# Changing a helical minibinder against FlgD

An aspartate set among leucines marks this binding site on FlgD, a basal-body rod modification protein from Planctomycetaceae. It places a negative charge on a long helical face, along which lies a two-helix binder of 77 residues. All structures and effects on binding described here are computed, not measured.

Target sequence: MSSIDPVTGKPKEVPVIPKDKQGFNALDTEAFMKLLITQLQNQDPSNPMSNEELLSQISQMRNLTSDIELTDALEGLTLSQQLNSSTAFLGKEIKGTTANGTEVSGVVDRVYVKDKASFLVVGDKEVPLTNVTDVTNES

Starting binder: SMEEIIEEIRTLLDENDQLQQDVIELLVALEEANEKGKLIKAVKILKEIEKKLEKVKENSEEIKKLFKKLAKMLLSQ

Folding the sequences together gives this model.
Amino acid sequence: MSSIDPVTGKPKEVPVIPKDKQGFNALDTEAFMKLLITQLQNQDPSNPMSNEELLSQISQMRNLTSDIELTDALEGLTLSQQLNSSTAFLGKEIKGTTANGTEVSGVVDRVYVKDKASFLVVGDKEVPLTNVTDVTNES
Amino acid sequence: SMEEIIEEIRTLLDENDQLQQDVIELLVALEEANEKGKLIKAVKILKEIEKKLEKVKENSEEIKKLFKKLAKMLLSQ
């Protein structure tokens, strides 16, 4: 099954994007890039070196879709490692600060994730994992 | 001008390439720190990753705005 590319009138090859990475309109960006390149290619051919430089620079912009997809993948890997790190703090005595800067010291009772960030629960306080400055489990 | 916008987009894409390479290297170091139980080192690496990924996201939003400017300029002639 194929769709028609509205710019060229030809059948459009739809890129396959993993389901867990569908949140950005990568196809619209690709179509816009092709339109932009086509418009620039219709410029006056009597100045070809200037046009070639512009087309080269535009070709580099085709990487935006890949950039967004790679960033999403890197965020997923980071969250996975963040969870691994955070669970290692359970039962350990830490020092750190809450999100609003309050200093906290004590034993981590629980760990949870909210908005792709890990939090260590110490008593009735919550310490973002990245705000931990010390742990008593010395190696 | 369109040339200035195109050059700004290229610069932002090049910066994002470098930031993403940095994050990949930091993720390898993070996995090693987690395996060795170096908990504070892992936290420091996570902070650096988050800072770099935030910059990537900021650059990507600016790139999208610049693409929209180019589209308007092309359509208005």

The aspartate is target Asp67. Each variant is built on and compared with the baseline, the best design so far, which is initially the starting binder.

## Lysine 57 to alanine, phenylalanine 67 to tyrosine, leucine 74 to glutamine

With these three changes in place, the binder is predicted to bind far worse. In the baseline, binder Lys57 forms a salt bridge with target Glu75, binder Phe67 lies against target Phe32, Met33, Met61 and Leu64, and binder Leu74 meets target Leu36 and Gln39. The variant cannot be placed reliably. Adding polar groups to largely nonpolar contacts may be costly, but no single change can be blamed.

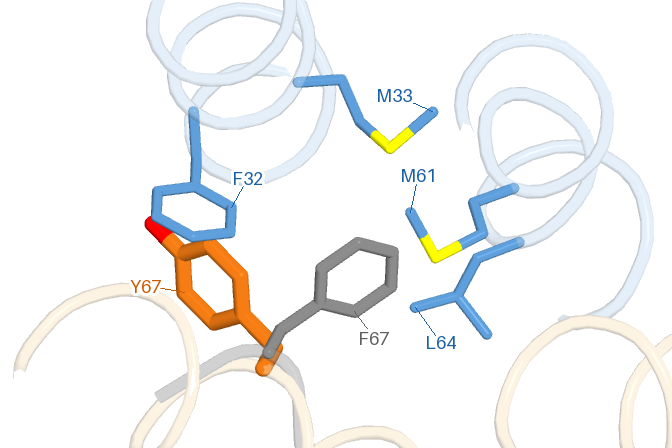
Phenylalanine 67 to tyrosine, overlaid on the baseline pose, with the old side chain gray, the new one orange, and target Phe32, Met33, Met61 and Leu64 blue. Throughout, dashed lines are the polar contacts of just the one model drawn; the text counts only contacts that most of the models share.

## Isoleucine 9 to tryptophan, glutamine 20 to lysine, lysine 57 to asparagine

The computed outcome is no real change in binding, so the baseline stays. Binder Trp9 still touches target Met61, and binder Lys20 reproduces the glutamine's hydrogen bonds to target Thr71 and the Asp67 backbone. Binder Asn57 replaces the salt bridge to target Glu75 with a hydrogen bond, suggesting that this charge pair is dispensable.

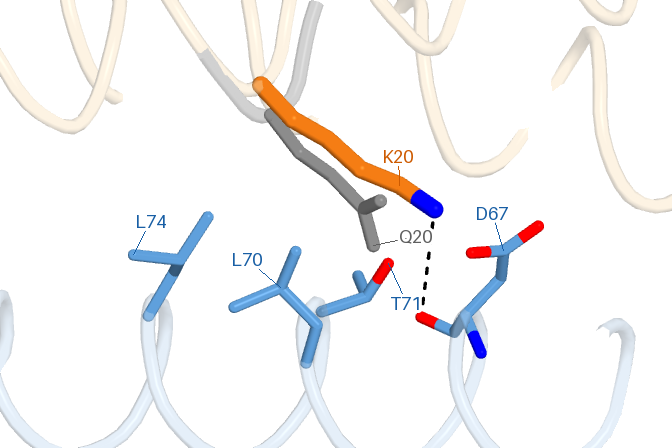
Glutamine 20 to lysine, beside target Asp67, Leu70, Thr71 and Leu74.

## Valine 43 to phenylalanine

This variant is expected to bind far less tightly than the baseline. Val43, on the binder's second helix, nestles against target Phe89, Leu129 and Thr130. With phenylalanine there, no dependable arrangement of the complex emerges. Both side chains are nonpolar, so the likely problem is size: a ring may not fit where a small branched group does.

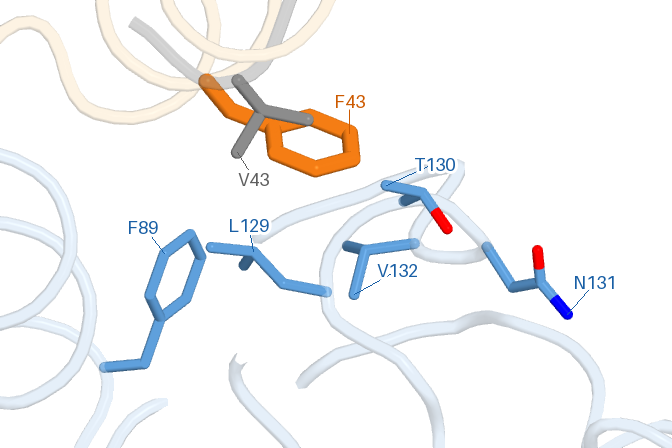
Valine 43 to phenylalanine, near target Phe89, Leu129 and Thr130.

## Glutamate 31 to tryptophan, leucine 46 to alanine, lysine 64 to arginine

Together, these changes undermine the modelled interaction. Binder Trp31 keeps the glutamate's contact with target Gln81. Binder Ala46, however, gives up the leucine's packing against target Gln82 and Leu129, and binder Arg64 leaves target Phe24. Either loss could contribute, and new contacts elsewhere do not compensate.

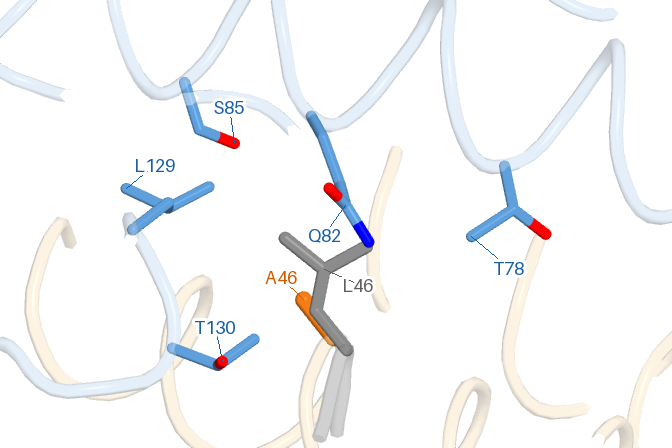
Leucine 46 to alanine, near target Gln82, Leu129 and Thr130.

## Valine 56 to tyrosine

In the prediction, this change appears to compromise binding. Binder Val56 rests against target Thr71. Tyrosine keeps that contact and adds hydrogen bonds to the threonine and the target Asp67 backbone, while binder Ile63 loses target Leu64. Accommodating the ring may cost more than the new bonds return.

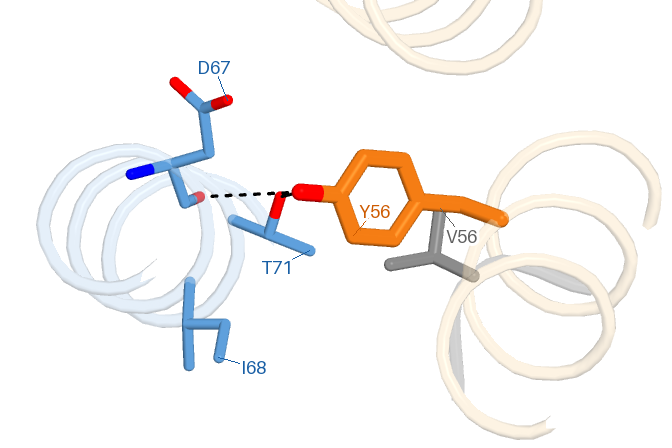
Valine 56 to tyrosine, beside target Asp67, Ile68 and Thr71.

## Glutamate 3, leucine 39 and leucine 46 to lysine

With three new lysines, the binder is predicted to bind far worse. Binder Glu3 hardly reaches the target, but binder Leu39 covers target Ala88, Phe89 and Lys92, and binder Leu46 meets target Gln82 and Leu129. The variant has no trustworthy placement. Burying charge at the two leucine sites is a plausible cause, although the changes are not separated.

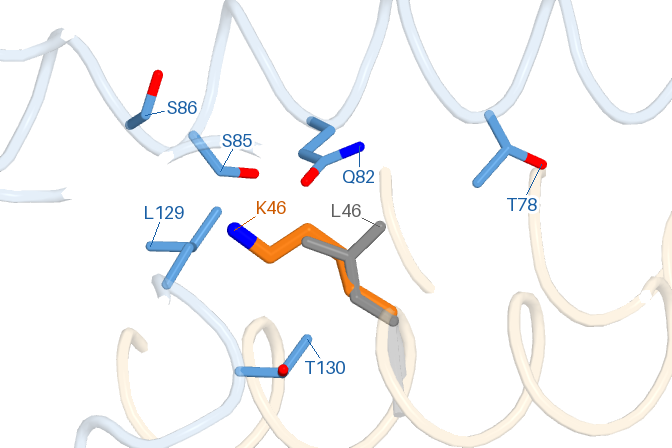
Leucine 46 to lysine, overlaid on the baseline pose, near target Gln82, Ser85 and Leu129.

## Leucine 70 to tryptophan

The outcome is a predicted gain in binding, and this variant becomes the baseline. Near the end of the second helix, binder Leu70 touches target Leu36, whereas tryptophan lies against target Leu54 and Gln57. Nearby contacts rearrange: binder Ile6, Ile9 and Leu13 leave target Met61, binder Leu13 gains target Gln60 and Asn63, and binder Phe67 also gains target Gln60. The broad indole can cover both a leucine and a glutamine's carbon chain, which may seat this end of the binder better.

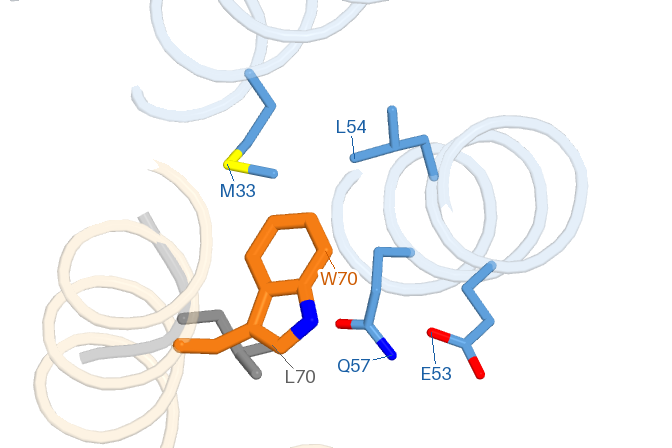
Leucine 70 to tryptophan, with the old binder overlaid on the new pose, near target Met33, Glu53, Leu54 and Gln57.

## Glutamine 20 to leucine, isoleucine 40 to methionine, lysine 64 to methionine

The complex with this variant is computed to be tighter than the baseline's. Binder Leu20 gives up the glutamine's hydrogen bonds but stays against target Asp67 and Leu70. Binder Met40 keeps the isoleucine's contacts with target Asp134 and Val135 and extends to Val132 and Thr133. Binder Met64 settles onto target Phe24 and Leu64, which the baseline's lysine only grazes. Elsewhere, binder Asn16 gains a hydrogen bond to target Asp67.

Flexible nonpolar side chains may follow these surfaces more closely, though the credit belongs to the set. All three changes join Trp70 in the new baseline.

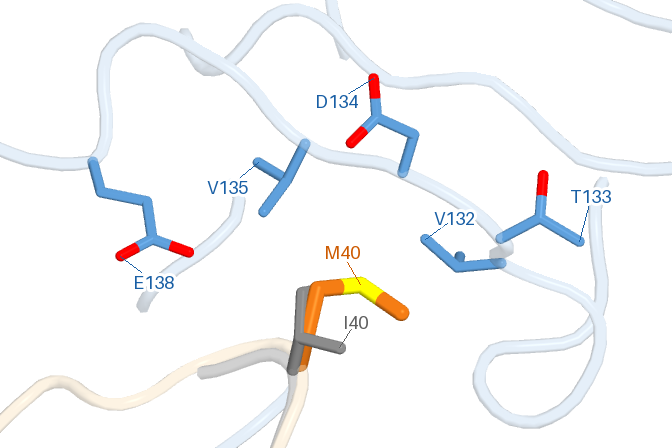
Isoleucine 40 to methionine, along target Val132, Thr133, Asp134 and Val135.

## Isoleucine 63 to arginine

This change weakens the predicted interaction. Binder Ile63 sits against target Leu64, and arginine trades that contact for a salt bridge with target Asp67. Binder Leu13 and Leu20 also lose contacts, with target Asn63 and Asp67 respectively. Charged groups must shed water to pair, and this pair may not repay that cost plus the disturbed packing.

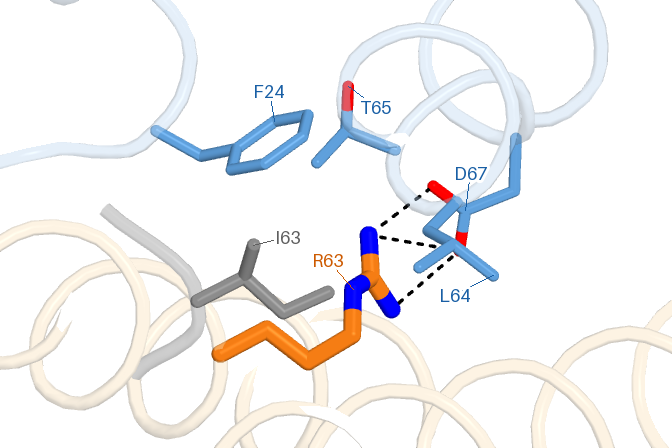
Isoleucine 63 to arginine, near target Phe24, Leu64 and Asp67.

## Leucine 13 to arginine

As modelled, this change appears to impair binding. Leu13, on the binder's first helix, spans target Gln60, Asn63 and Leu64. Arginine keeps only the asparagine contact and forms a salt bridge with target Asp67, which loses its hydrogen bond from binder Asn16. Here too, the charge pair seems worth less than what it displaces.

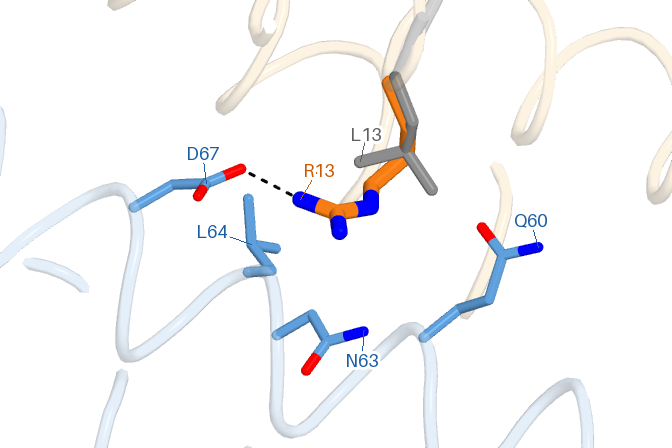
Leucine 13 to arginine, beside target Gln60, Asn63, Leu64 and Asp67.

## Phenylalanine 67 to isoleucine

With isoleucine here, the binder is expected to bind far worse. Binder Phe67 lies across target Gln60, Met61 and Leu64, while isoleucine meets target Phe32 and Met61. Binder Leu13 also loses target Asn63, and binder Asn16 its hydrogen bond. Nonpolar character alone seems insufficient, and the ring's reach and flat shape probably matter.

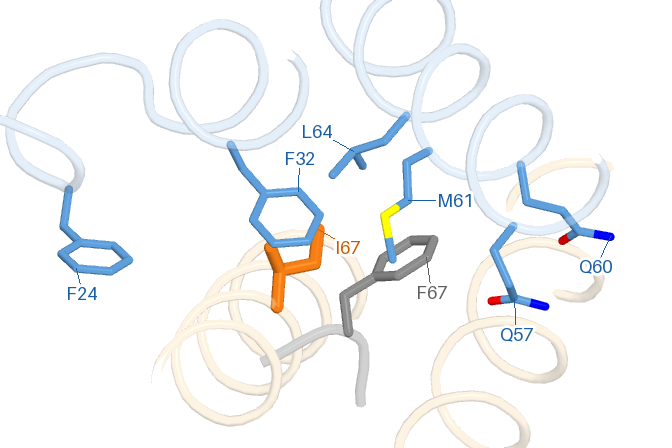
Phenylalanine 67 to isoleucine, among target Phe32, Gln60, Met61 and Leu64.

## Leucine 75 to alanine

The predicted outcome is essentially unchanged binding, and the alanine is not carried forward. Near the binder's C-terminus, either side chain only brushes target Gln39, so there is little to lose. The hydrogen bond from binder Asn16 to target Asp67 disappears here too, suggesting that its loss alone does not explain the poorer variants.

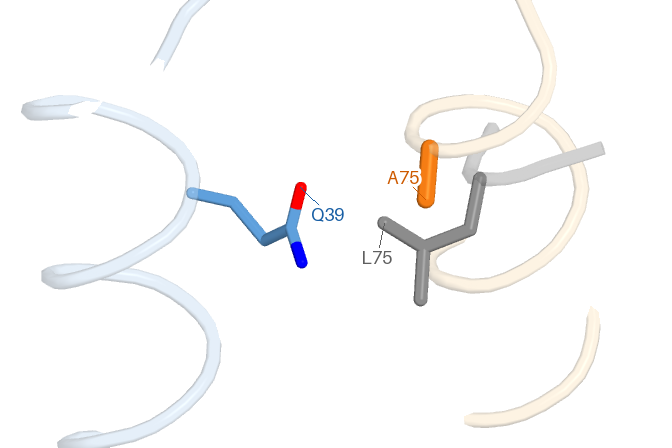
Leucine 75 to alanine, beside target Gln39.

## Arginine 10 to alanine

This variant is computed to bind about as tightly as the baseline, which is retained. Binder Arg10 skims target Ser56 and Gln60, and alanine keeps a marginal contact with the latter. With no salt bridge across the interface, the arginine apparently contributes little.

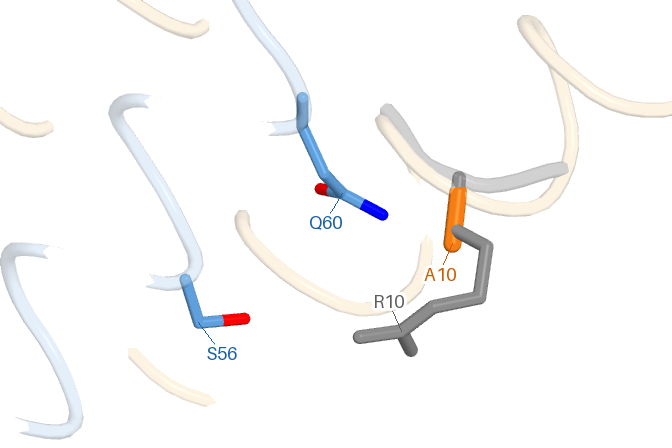
Arginine 10 to alanine, near target Ser56 and Gln60.

## Leucine 53 to alanine

This change severely undermines the modelled interaction. Binder Leu53, midway along the second helix, rests against target Glu75. Alanine touches target Leu74 instead, and the binder shifts, its Ile9 and Leu13 losing target Gln60. The leucine may act as a spacer that holds the helices in register, so its removal is felt well beyond its own contact.

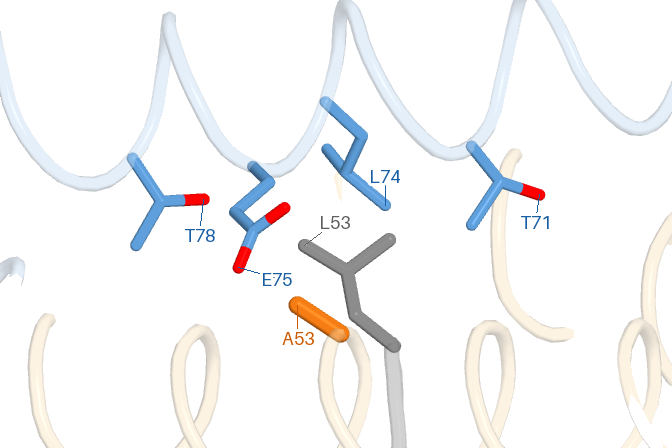
Leucine 53 to alanine, near target Thr71, Leu74, Glu75 and Thr78.

## Valine 56 to isoleucine, isoleucine 63 to arginine, leucine 75 to alanine

In the prediction, this combination appears to compromise binding greatly. Binder Ile56 and Ala75 make fuller contact with target Thr71 and Gln39 respectively, and binder Arg63 pairs with target Asp67 while keeping target Leu64. As with the arginine alone, binder Leu13 and Leu20 lose contacts, so its cost may lie in disturbing neighbours. The contacts do not explain why this loss is so much larger.

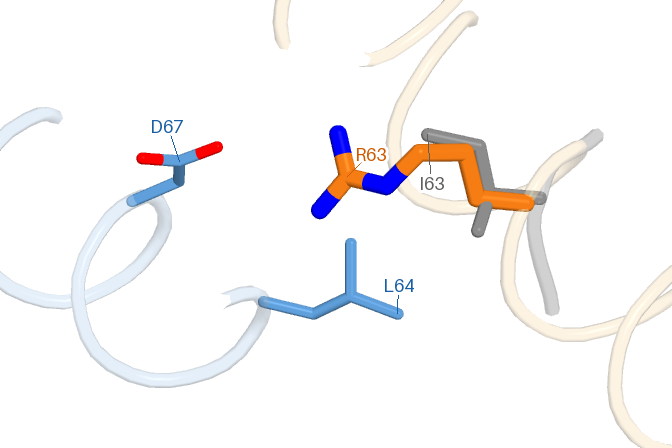
Isoleucine 63 to arginine in the combined variant, beside target Leu64 and Asp67.

## Isoleucine 6 to valine, isoleucine 49 to glutamate, glutamate 50 to aspartate

With these changes in place, the binder is predicted to bind worse. Binder Val6 keeps target Gln57, and binder position 50 remains peripheral. Binder Glu49 exchanges the isoleucine's packing against target Thr78 for a hydrogen bond, while binder Leu53 loses target Glu75. The new charge in a packed stretch is a reasonable suspect, but it is not tested alone.

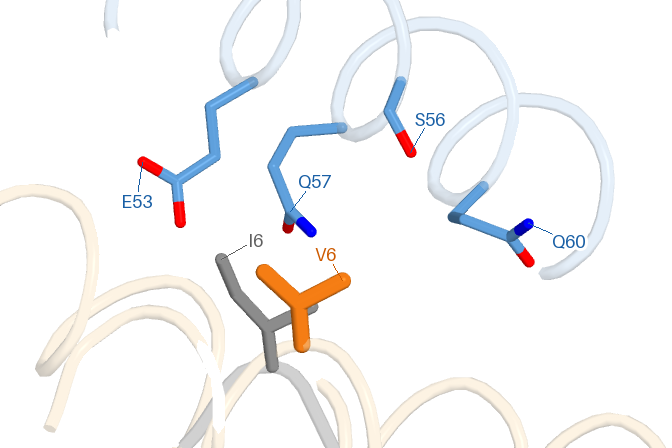
Isoleucine 6 to valine, near target Glu53, Ser56, Gln57 and Gln60.

## Glutamate 31 to lysine

The computed outcome is no appreciable change in binding, and the baseline stands. Binder Glu31 makes only glancing contact with target Gln81, and lysine lies against it more fully. The neutral amide presumably tolerates either charge.

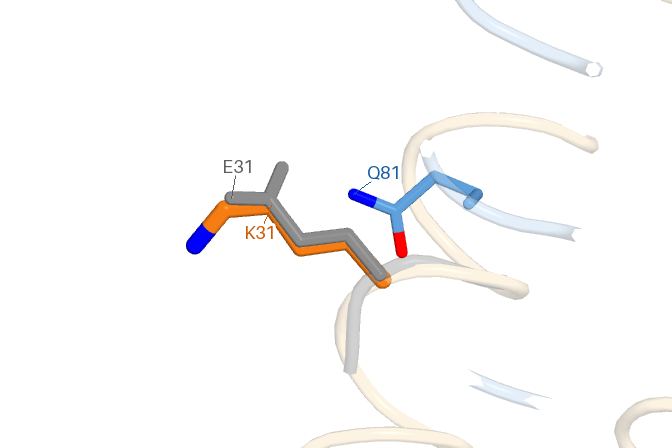
Glutamate 31 to lysine, beside target Gln81.

## The resulting design

The best design overall carries glutamine 20 to leucine, isoleucine 40 to methionine, lysine 64 to methionine and leucine 70 to tryptophan. It is predicted to bind better than the starting binder, with a confidently modelled interface.

Final binder: SMEEIIEEIRTLLDENDQLLQDVIELLVALEEANEKGKLMKAVKILKEIEKKLEKVKENSEEIMKLFKKWAKMLLSQ

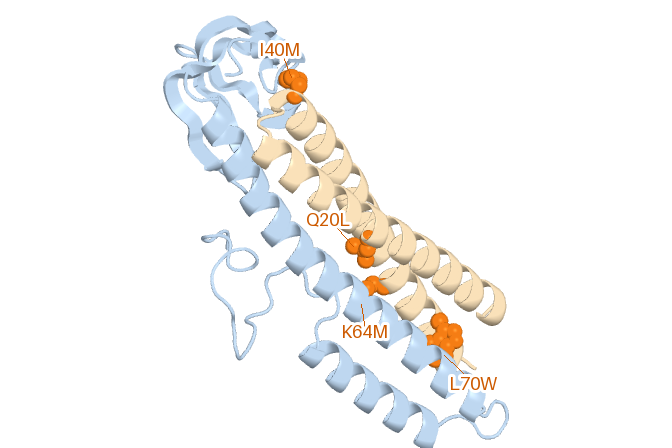
The final complex, with the target pale blue, the binder pale orange and side chains that differ from the start as orange spheres.

## What FlgD asks of a binder

The predictions favor a long, closely fitted, mostly nonpolar face. At one end they favor aromatic side chains: binder Phe67 across target Gln60, Met61 and Leu64, and binder Trp70, which in the final complex meets target Leu36, Met49 and Gln57. In the middle they prefer leucine at binder positions 13 and 53, isoleucine at 63, and valine over tyrosine at 56. At the other end, compact binder Val43 suits the surface around target Phe89 and Leu129.

Binder Leu20, Met40 and Met64 are favored as a group, and the case for keeping binder Leu39, Leu46 and Ile49 likewise rests on combined changes. Peripheral binder positions 10, 31 and 75 tolerate the single changes tried.

The predictions disfavor rings at binder positions 43 and 56, smaller side chains at 53 and 67, and arginine at 13 or 63. Although target Asp67 accepts new salt bridges, predicted binding is better when the nonpolar packing around it is preserved.